# Design review of a nanobody against an HTH crp-type domain-containing protein

Target, from a Gammaproteobacteria bacterium: MLAASRKLTADVKSLALQDVYGRVANVLMDLAEERGDGTLFIPEKLTQQDIADRVGASREMVARILKDLTIGEYIRFEGRHIVINTRLPAKY

Starting nanobody (VHH): EVQLQASGGGLVQAGGSLRLSCAASRSISRILSMGWYRQAPGKQRELVASIFVGGTIEYPDSVKGRFAISRDNAENTVYLQMNSLKPEDTAVYYCNTLTLSGRNFWGQGTQVTVSS

The predicted pose of the binder on its target:
């Protein structure tokens, strides 16, 4: 019982992170506007909780995802605004 | 059409190692995560490893410490180093990518068989 419960919890957590990761990316892309300098700018001042509410996830998970996106250079912050870097490989 | 090809499988004795690779037929833009899944006969497909764009890596407890996922950023290739293999690791292994646009791409699987 306990071992099976831990296994299911671990599996759900792994699936949830990848799924939430995609939903966060979609929200950011939906809100972003072209700025003309090769970046996408989000005019709304989004908090981690704002994003969490939109995607149906915890603030802590959103924080992990935003940190990962920042380290990966997909996003950066300009003050309280998120900027999406568009210099990454664009097409297949 | 983008196609993922997993390779590197084979027959190995328990305690042995294998290195899987997954390559795309053409460039995939804006990859958020790459991962490996496996499916044994009569069982559900399960996550084995994932790596996200910023370097976050996840493993289930069943493989943690034995398997290592890595990626080659220049070629959009993901690898899975499998050490200390057990008969329970016998399965078809599939690779997967998730893109910024929310698309998932799946590869053809590669068979891994671990003899006791």
């Amino acid at each position: 019982m306990l071992a099976a419960s831990r296994k299911l919890t671990a599996d759900v957590k792994s699936l949830a992170l990848q799924d939430v990761y995609g939903r966060v990316a979609n929200v950011l892309m939906d809100l972003a506007e072209e700025r003309g300098d090769g970046t996408l700018f989000i005019p709304e001042k989004l908090t981690q909780q704002d994003i969490a509410d939109r995607v149906g996830a915890s603030r802590e998970m959103v924080a992990r995802i935003l940190k990962d996106l920042t380290i990966g250079e997909y996003i950066r912050f300009e003050g309280r605004h998120i900027v999406i870097n568009t210099r990454l490989p664009a097409k297949y | 059409e983008v196609q993922l090809q997993a390779s590197g499988g084979g027959l190995v004795q328990a305690g042995g190692s294998l290195r899987l690779s997954c390559a795309a037929s053409r460039s995939i833009s804006r990859i958020l995560s790459m991962g490996w899944y496996r499916q044994a006969p009569g069982k559900q497909r399960e996550l084995v490893a994932s790596i996200f764009v910023g370097g976050t890596i996840e493993y289930p407890d069943s493989v943690k410490g034995r398997f290592a996922i890595s990626r080659d950023n220049a070629e959009n290739t993901v690898y899975l180093q499998m050490n200390s293999l057990k008969p329970e690791d016998t399965a078809v292994y599939y690779c997967n990518t998730l893109t910024l646009s929310g698309r998932n791409f799946w590869g053809q699987g590669t068979q891994v068989t671990v003899s006791s």

The site combined a helical surface of the target, including Leu17, Gln18, Tyr21, Arg64 and Asp68, with loop residues such as Tyr74, Lys91 and Tyr92. The binder's CDR2 hydrogen-bonded to Asp68 and covered Leu17, Gln18 and Tyr21, while its CDR1 reached from Gln18 to the target's loops.

All structures and binding outcomes here were computed, and none came from an assay. Numbering is sequential along each chain and follows no antibody scheme. Every substitution was made in the working design, meaning the best binder up to that step.

Step 1. Val53Gln replaced a CDR2 valine that lay against target Tyr74 and made a backbone hydrogen bond to target Asp68. This substitution was predicted to disfavor binding, and it was dropped. No reliable pose emerged, but a polar amide may have been a poor replacement for a compact hydrophobic group beside the ring.

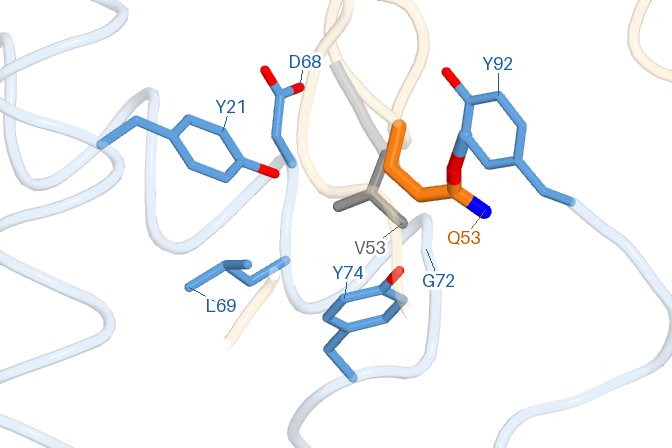
Val53Gln, with the old side chain in gray, the new one in orange, and target residues including Asp68 and Tyr74 in blue. In every panel, a dashed line is a polar contact in that particular model; the text follows the consensus of the predictions, so the two can differ.

Step 2. Gly54Trp put a large indole on the next CDR2 residue, whose backbone also hydrogen-bonded to target Asp68. The variant showed a large loss of predicted affinity and was discarded. It could not be placed with confidence; possibly the loop lay too close to the target helix to accommodate a side chain.

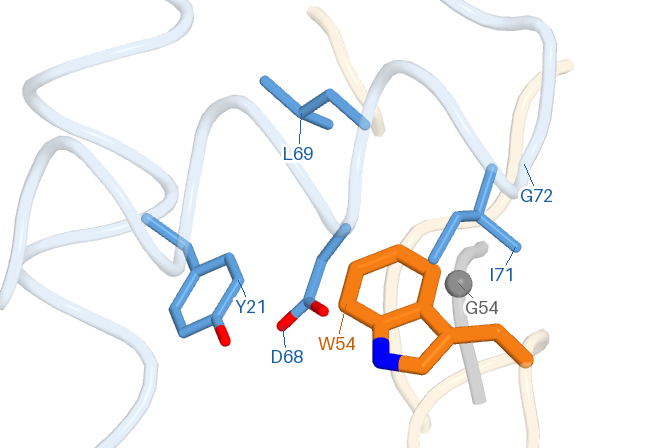
Gly54Trp beside target Asp68, Ile71 and Gly72.

Step 3. Thr56Val changed a CDR2 residue that hydrogen-bonded to target Asp68 through both backbone and side chain. With it, the modelled hold on the target loosened, so threonine stayed. In a shifted pose, valine kept the backbone bond and rested against Asp68. The residues are similar in shape, which points to the lost hydroxyl as the cause.

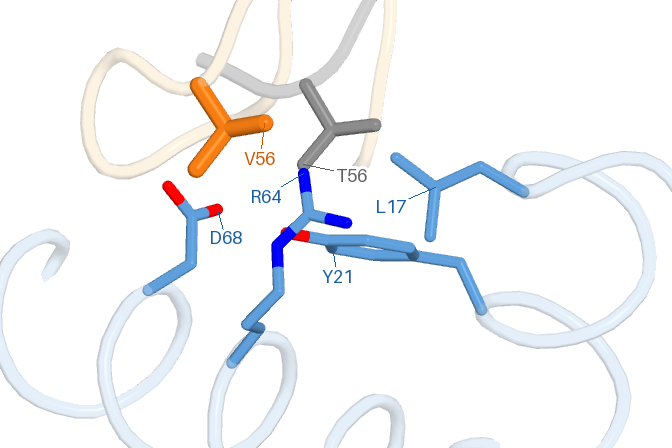
Thr56Val with target Leu17, Tyr21, Arg64 and Asp68.

Step 4. Ser33Thr added a methyl group to a CDR1 serine that hydrogen-bonded to target Gln18. Relative to the working design, it was expected to bind about the same, and serine was retained. Threonine only grazed target Gln18 and Tyr21, suggesting that the serine's bond contributed little.

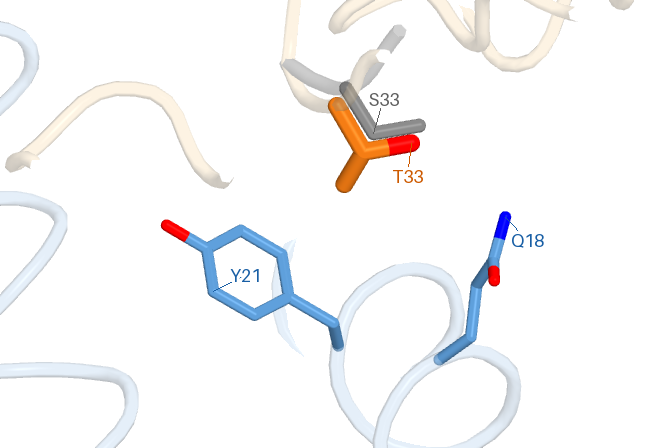
Ser33Thr near target Gln18 and Tyr21.

Step 5. Gly54Pro placed a rigid ring where the CDR2 backbone bonded to target Asp68. Introducing it sharply lowered the computed affinity, and it was rejected. No dependable pose was found. Proline lacks an amide hydrogen and cannot adopt many of glycine's conformations, so it may have disrupted the loop's fit around the carboxylate.

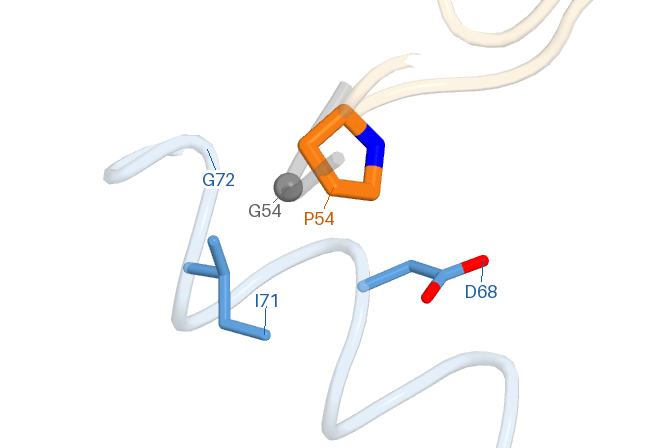
Gly54Pro with target Asp68, Ile71 and Gly72.

Step 6. Phe52Leu removed the CDR2 aromatic ring that covered target Leu17, Gln18 and Tyr21. The substitution disfavored binding in the prediction and was not kept. The pose moved, leaving leucine against target Tyr21 and Asp68 and bringing binder Leu47 onto target Leu15. The smaller side chain probably could not span the patch that the ring had covered.

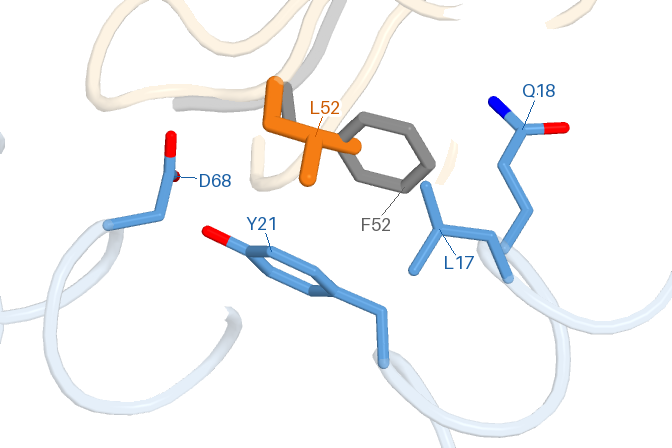
Phe52Leu among target Leu17, Gln18, Tyr21 and Asp68.

Step 7. Gly54Ala added just a methyl group at the glycine bonded to target Asp68. The result was a large predicted affinity loss, and glycine stayed. The binder's placement was uncertain. That so small an addition cost so much suggested a need for either very close approach or a backbone conformation that favors glycine.

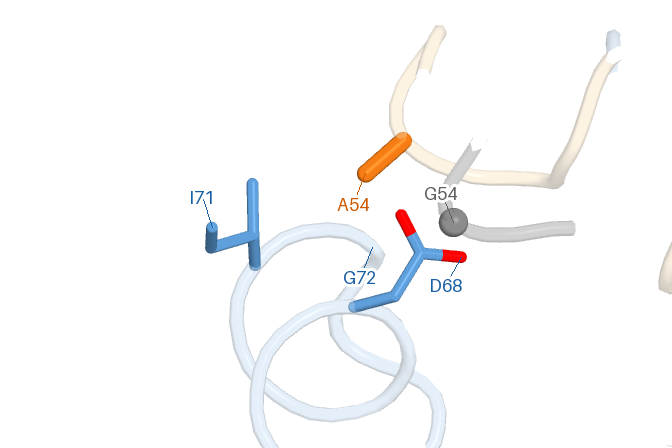
Gly54Ala beside target Asp68, Ile71 and Gly72.

Step 8. Gly54Met gave the same backbone partner of target Asp68 a flexible, hydrophobic side chain. With methionine, the predicted hold loosened greatly, and the variant was set aside. There was no trustworthy pose to inspect, but side-chain flexibility apparently could not compensate for losing glycine.

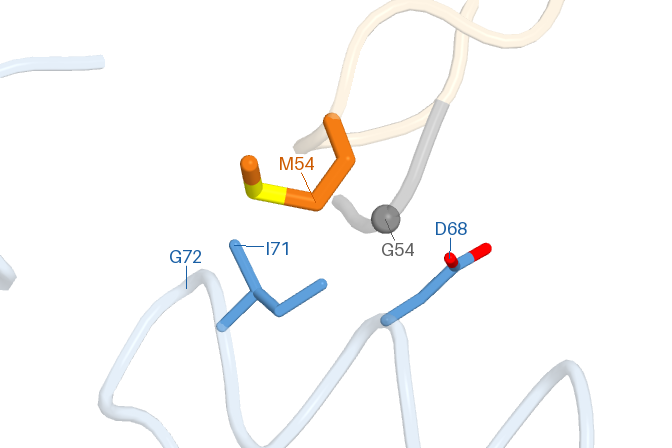
Gly54Met near target Asp68, Ile71 and Gly72.

Step 9. Glu58Tyr replaced a CDR2 glutamate that touched target Leu17 and formed a salt bridge with target Arg64. Relative to the working design, it was predicted to bind worse and was dropped. Tyrosine kept the Leu17 contact without the salt bridge. As the pose shifted, binder Arg30 met target Leu88 and binder Ser50 bonded to target Gln18, while binder Leu47 left target Ser14 and binder Gly55 lost its bond to target Asp68. The ring's bulk, the missing negative charge, or both may have been responsible.

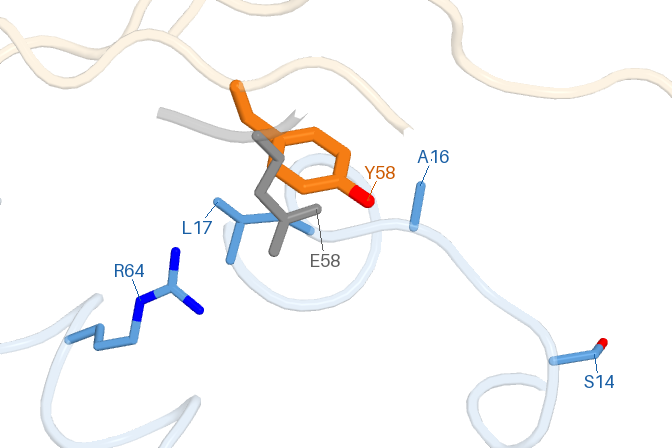
Glu58Tyr with target Ser14, Leu17 and Arg64.

Step 10. Val53Tyr put an aromatic ring in place of the valine that contacted target Tyr74 and bonded to target Asp68. Introducing it lowered the predicted affinity, so valine remained. Tyrosine instead reached target Gly72, Pro89, Lys91 and Tyr92. In the altered pose, binder Arg30 met target Leu88, and binder Ile31 and Met34 met target Tyr92. This wider contact seemingly did not repay the loss of valine's compact fit.

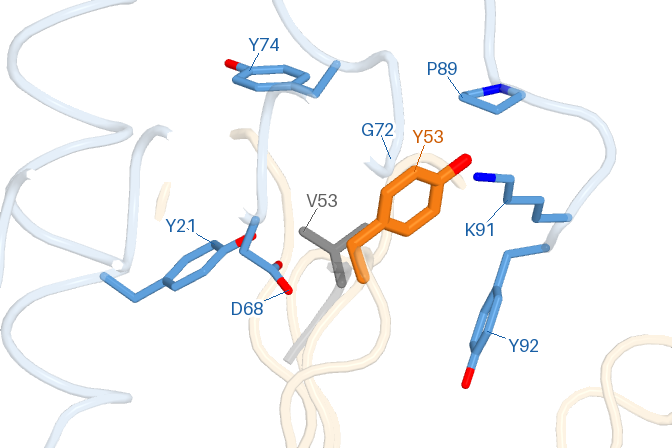
Val53Tyr among target Gly72, Tyr74, Pro89, Lys91 and Tyr92.

Step 11. Gly54Tyr placed a phenol ring on the CDR2 glycine that bonded to target Asp68. This substitution was computed to disfavor binding strongly and was discarded. The complex had no well-defined arrangement, and crowding against the helix was again a plausible cause.

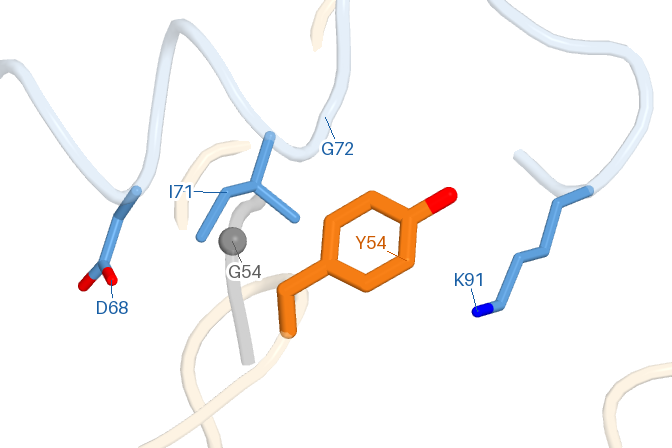
Gly54Tyr with target Asp68, Ile71, Gly72 and Lys91.

Step 12. Gly54Glu brought an acidic side chain to that backbone contact with target Asp68. The variant suffered a steep loss of predicted affinity and was not adopted. No reliable pose resulted. Charge repulsion may have contributed, although neutral replacements had also fared badly, making the removal of glycine the likelier problem.

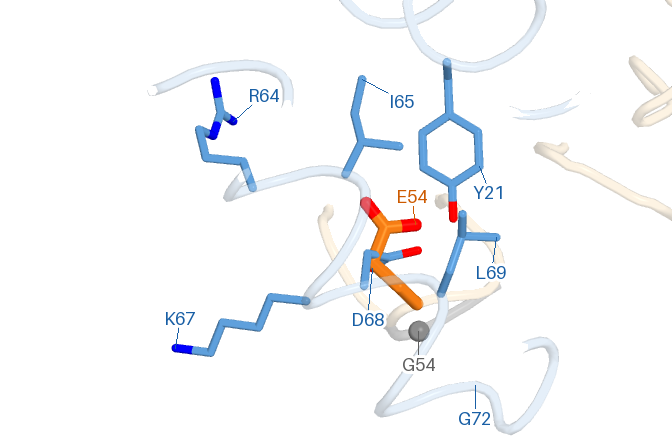
Gly54Glu laid onto the working design's pose, near target Arg64, Lys67 and Asp68.

Step 13. Gly54His set an imidazole, a potential hydrogen-bond donor, where glycine's backbone met target Asp68. With it, the modelled hold became far looser, and the working design stood. The variant could not be positioned reliably. Even a group able to pair with a carboxylate seemed unable to overcome the geometric restriction.

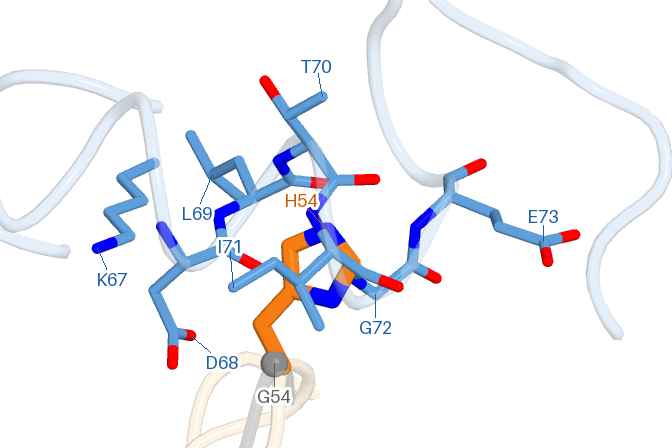
Gly54His overlaid on the working design's pose, with target Lys67, Asp68, Ile71 and Gly72.

Step 14. Glu58Asp shortened the acidic residue that lay on target Leu17 and paired with target Arg64. Relative to the working design, it was predicted to bind better, and it was carried forward. Aspartate still touched Leu17, but the salt bridge disappeared, as did the contact of binder Leu47 with target Ser14. These contacts did not explain the gain. Taken with Glu58Tyr, the result suggested that a short or acidic side chain suited the position and that the salt bridge was dispensable.

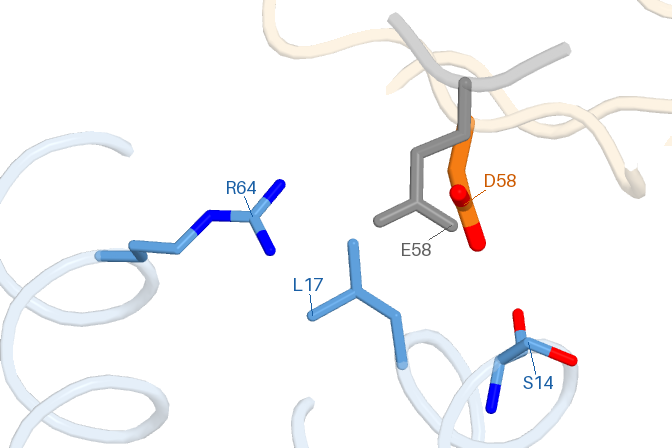
Glu58Asp beside target Ser14, Leu17 and Arg64.

Step 15. Leu32Phe enlarged a CDR1 leucine that sat against target Tyr21 and Tyr74. Introducing it greatly lowered the expected affinity, so leucine was kept. No convincing pose was obtained. The space by these tyrosines may have suited a branched aliphatic group but been too tight for a rigid ring.

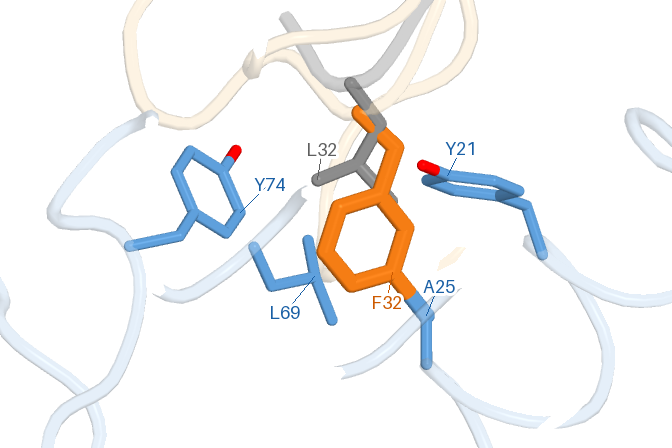
Leu32Phe among target Tyr21, Ala25, Leu69 and Tyr74.

Step 16. Gly54Gln, now in the binder carrying Asp58, added a neutral amide at the glycine bonded to target Asp68. The substitution heavily disfavored predicted binding and was rejected. Its placement was again uncertain, consistent with a position that tolerated no side chain.

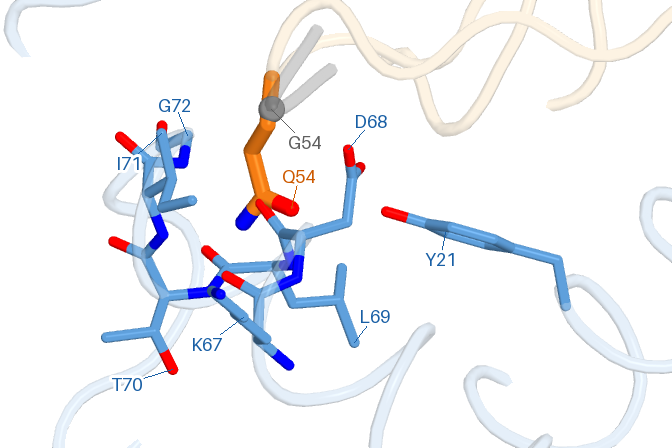
Gly54Gln laid onto the working design's pose, near target Asp68, Ile71 and Gly72.

Step 17. Ile31Met changed a CDR1 residue that made a backbone hydrogen bond to target Tyr74. The variant gave a predicted affinity gain and became the working design. That bond persisted, binder Ser29 and Arg30 gained backbone bonds to the same tyrosine, and binder Leu98 reached target Tyr21. Meanwhile, binder Leu32 left Tyr21 and binder Ser33 lost its bond to target Gln18. Methionine made no new contact itself, so removing isoleucine's branch may have let the loop settle around Tyr74.

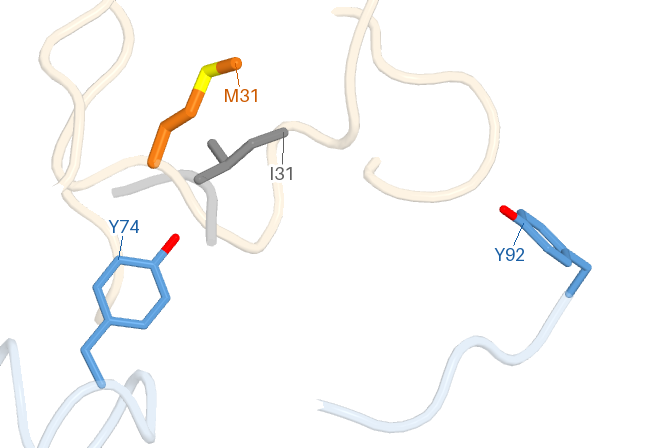
Ile31Met with target Tyr74 and Tyr92.

Step 18. Ser33Lys lengthened a CDR1 residue that by then only brushed target Gln18. With lysine, the predicted hold tightened, and the substitution was kept. Lysine hydrogen-bonded to Gln18 in a shifted pose, where binder Arg30 bonded to target Thr86 and binder Leu32 lay against target Tyr21 and Pro89. Binder Ser29 and Met31 lost their backbone bonds to target Tyr74, and binder Tyr37 lost its bond to Gln18. Lysine's reach probably helped, though its bond could not be separated from the wider rearrangement.

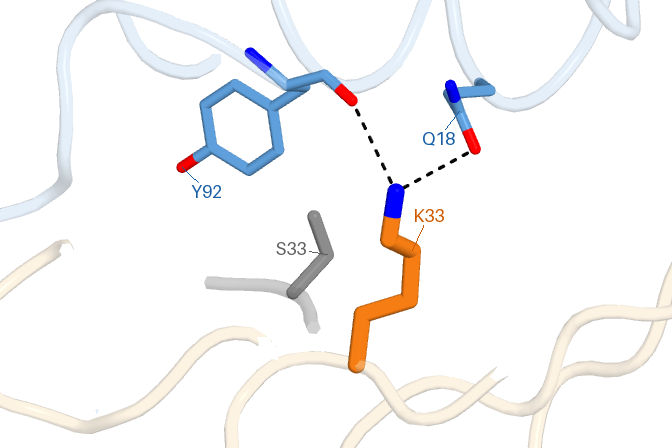
Ser33Lys near target Gln18 and Tyr92.

The best design overall was Ile31Met + Ser33Lys + Glu58Asp: EVQLQASGGGLVQAGGSLRLSCAASRSISRMLKMGWYRQAPGKQRELVASIFVGGTIDYPDSVKGRFAISRDNAENTVYLQMNSLKPEDTAVYYCNTLTLSGRNFWGQGTQVTVSS

It was predicted to bind far better than the starting nanobody, and its interface was modelled with confidence.

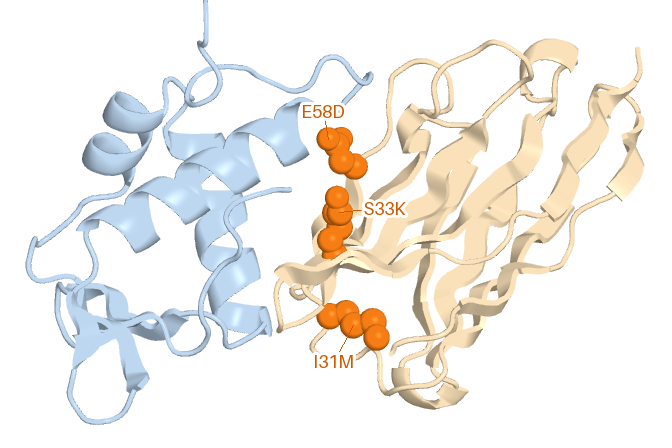
The final complex, with the target in pale blue, the binder in pale orange, and side chains that differ from the start as orange spheres.

In CDR2, the predictions favored a close fit around target Asp68, held by the backbones of binder Gly54, Gly55 and Thr56 and by the threonine hydroxyl. They preferred aromatic Phe52 over target Leu17, Gln18 and Tyr21, compact Val53 against target Gly72 and Tyr74, and a short acid at binder position 58 beside target Leu17.

In CDR1, they favored unbranched methionine at 31, leucine at 32 among target Tyr21, Tyr74, Pro89 and Tyr92, and a long hydrogen-bond donor at 33 for target Gln18. Binder Arg30 bonded to target Gly72, Tyr74 and Thr86, and CDR3 Leu98 and Leu100 covered the target's loops, but these positions were not varied.

The predictions argued most strongly against replacing binder Gly54 or putting phenylalanine at 32. They also disfavored losing the ring at 52 or the hydroxyl at 56, glutamine or tyrosine at 53, and tyrosine at 58. Preserving the close fit appeared to matter more than adding contacts with bulky rings.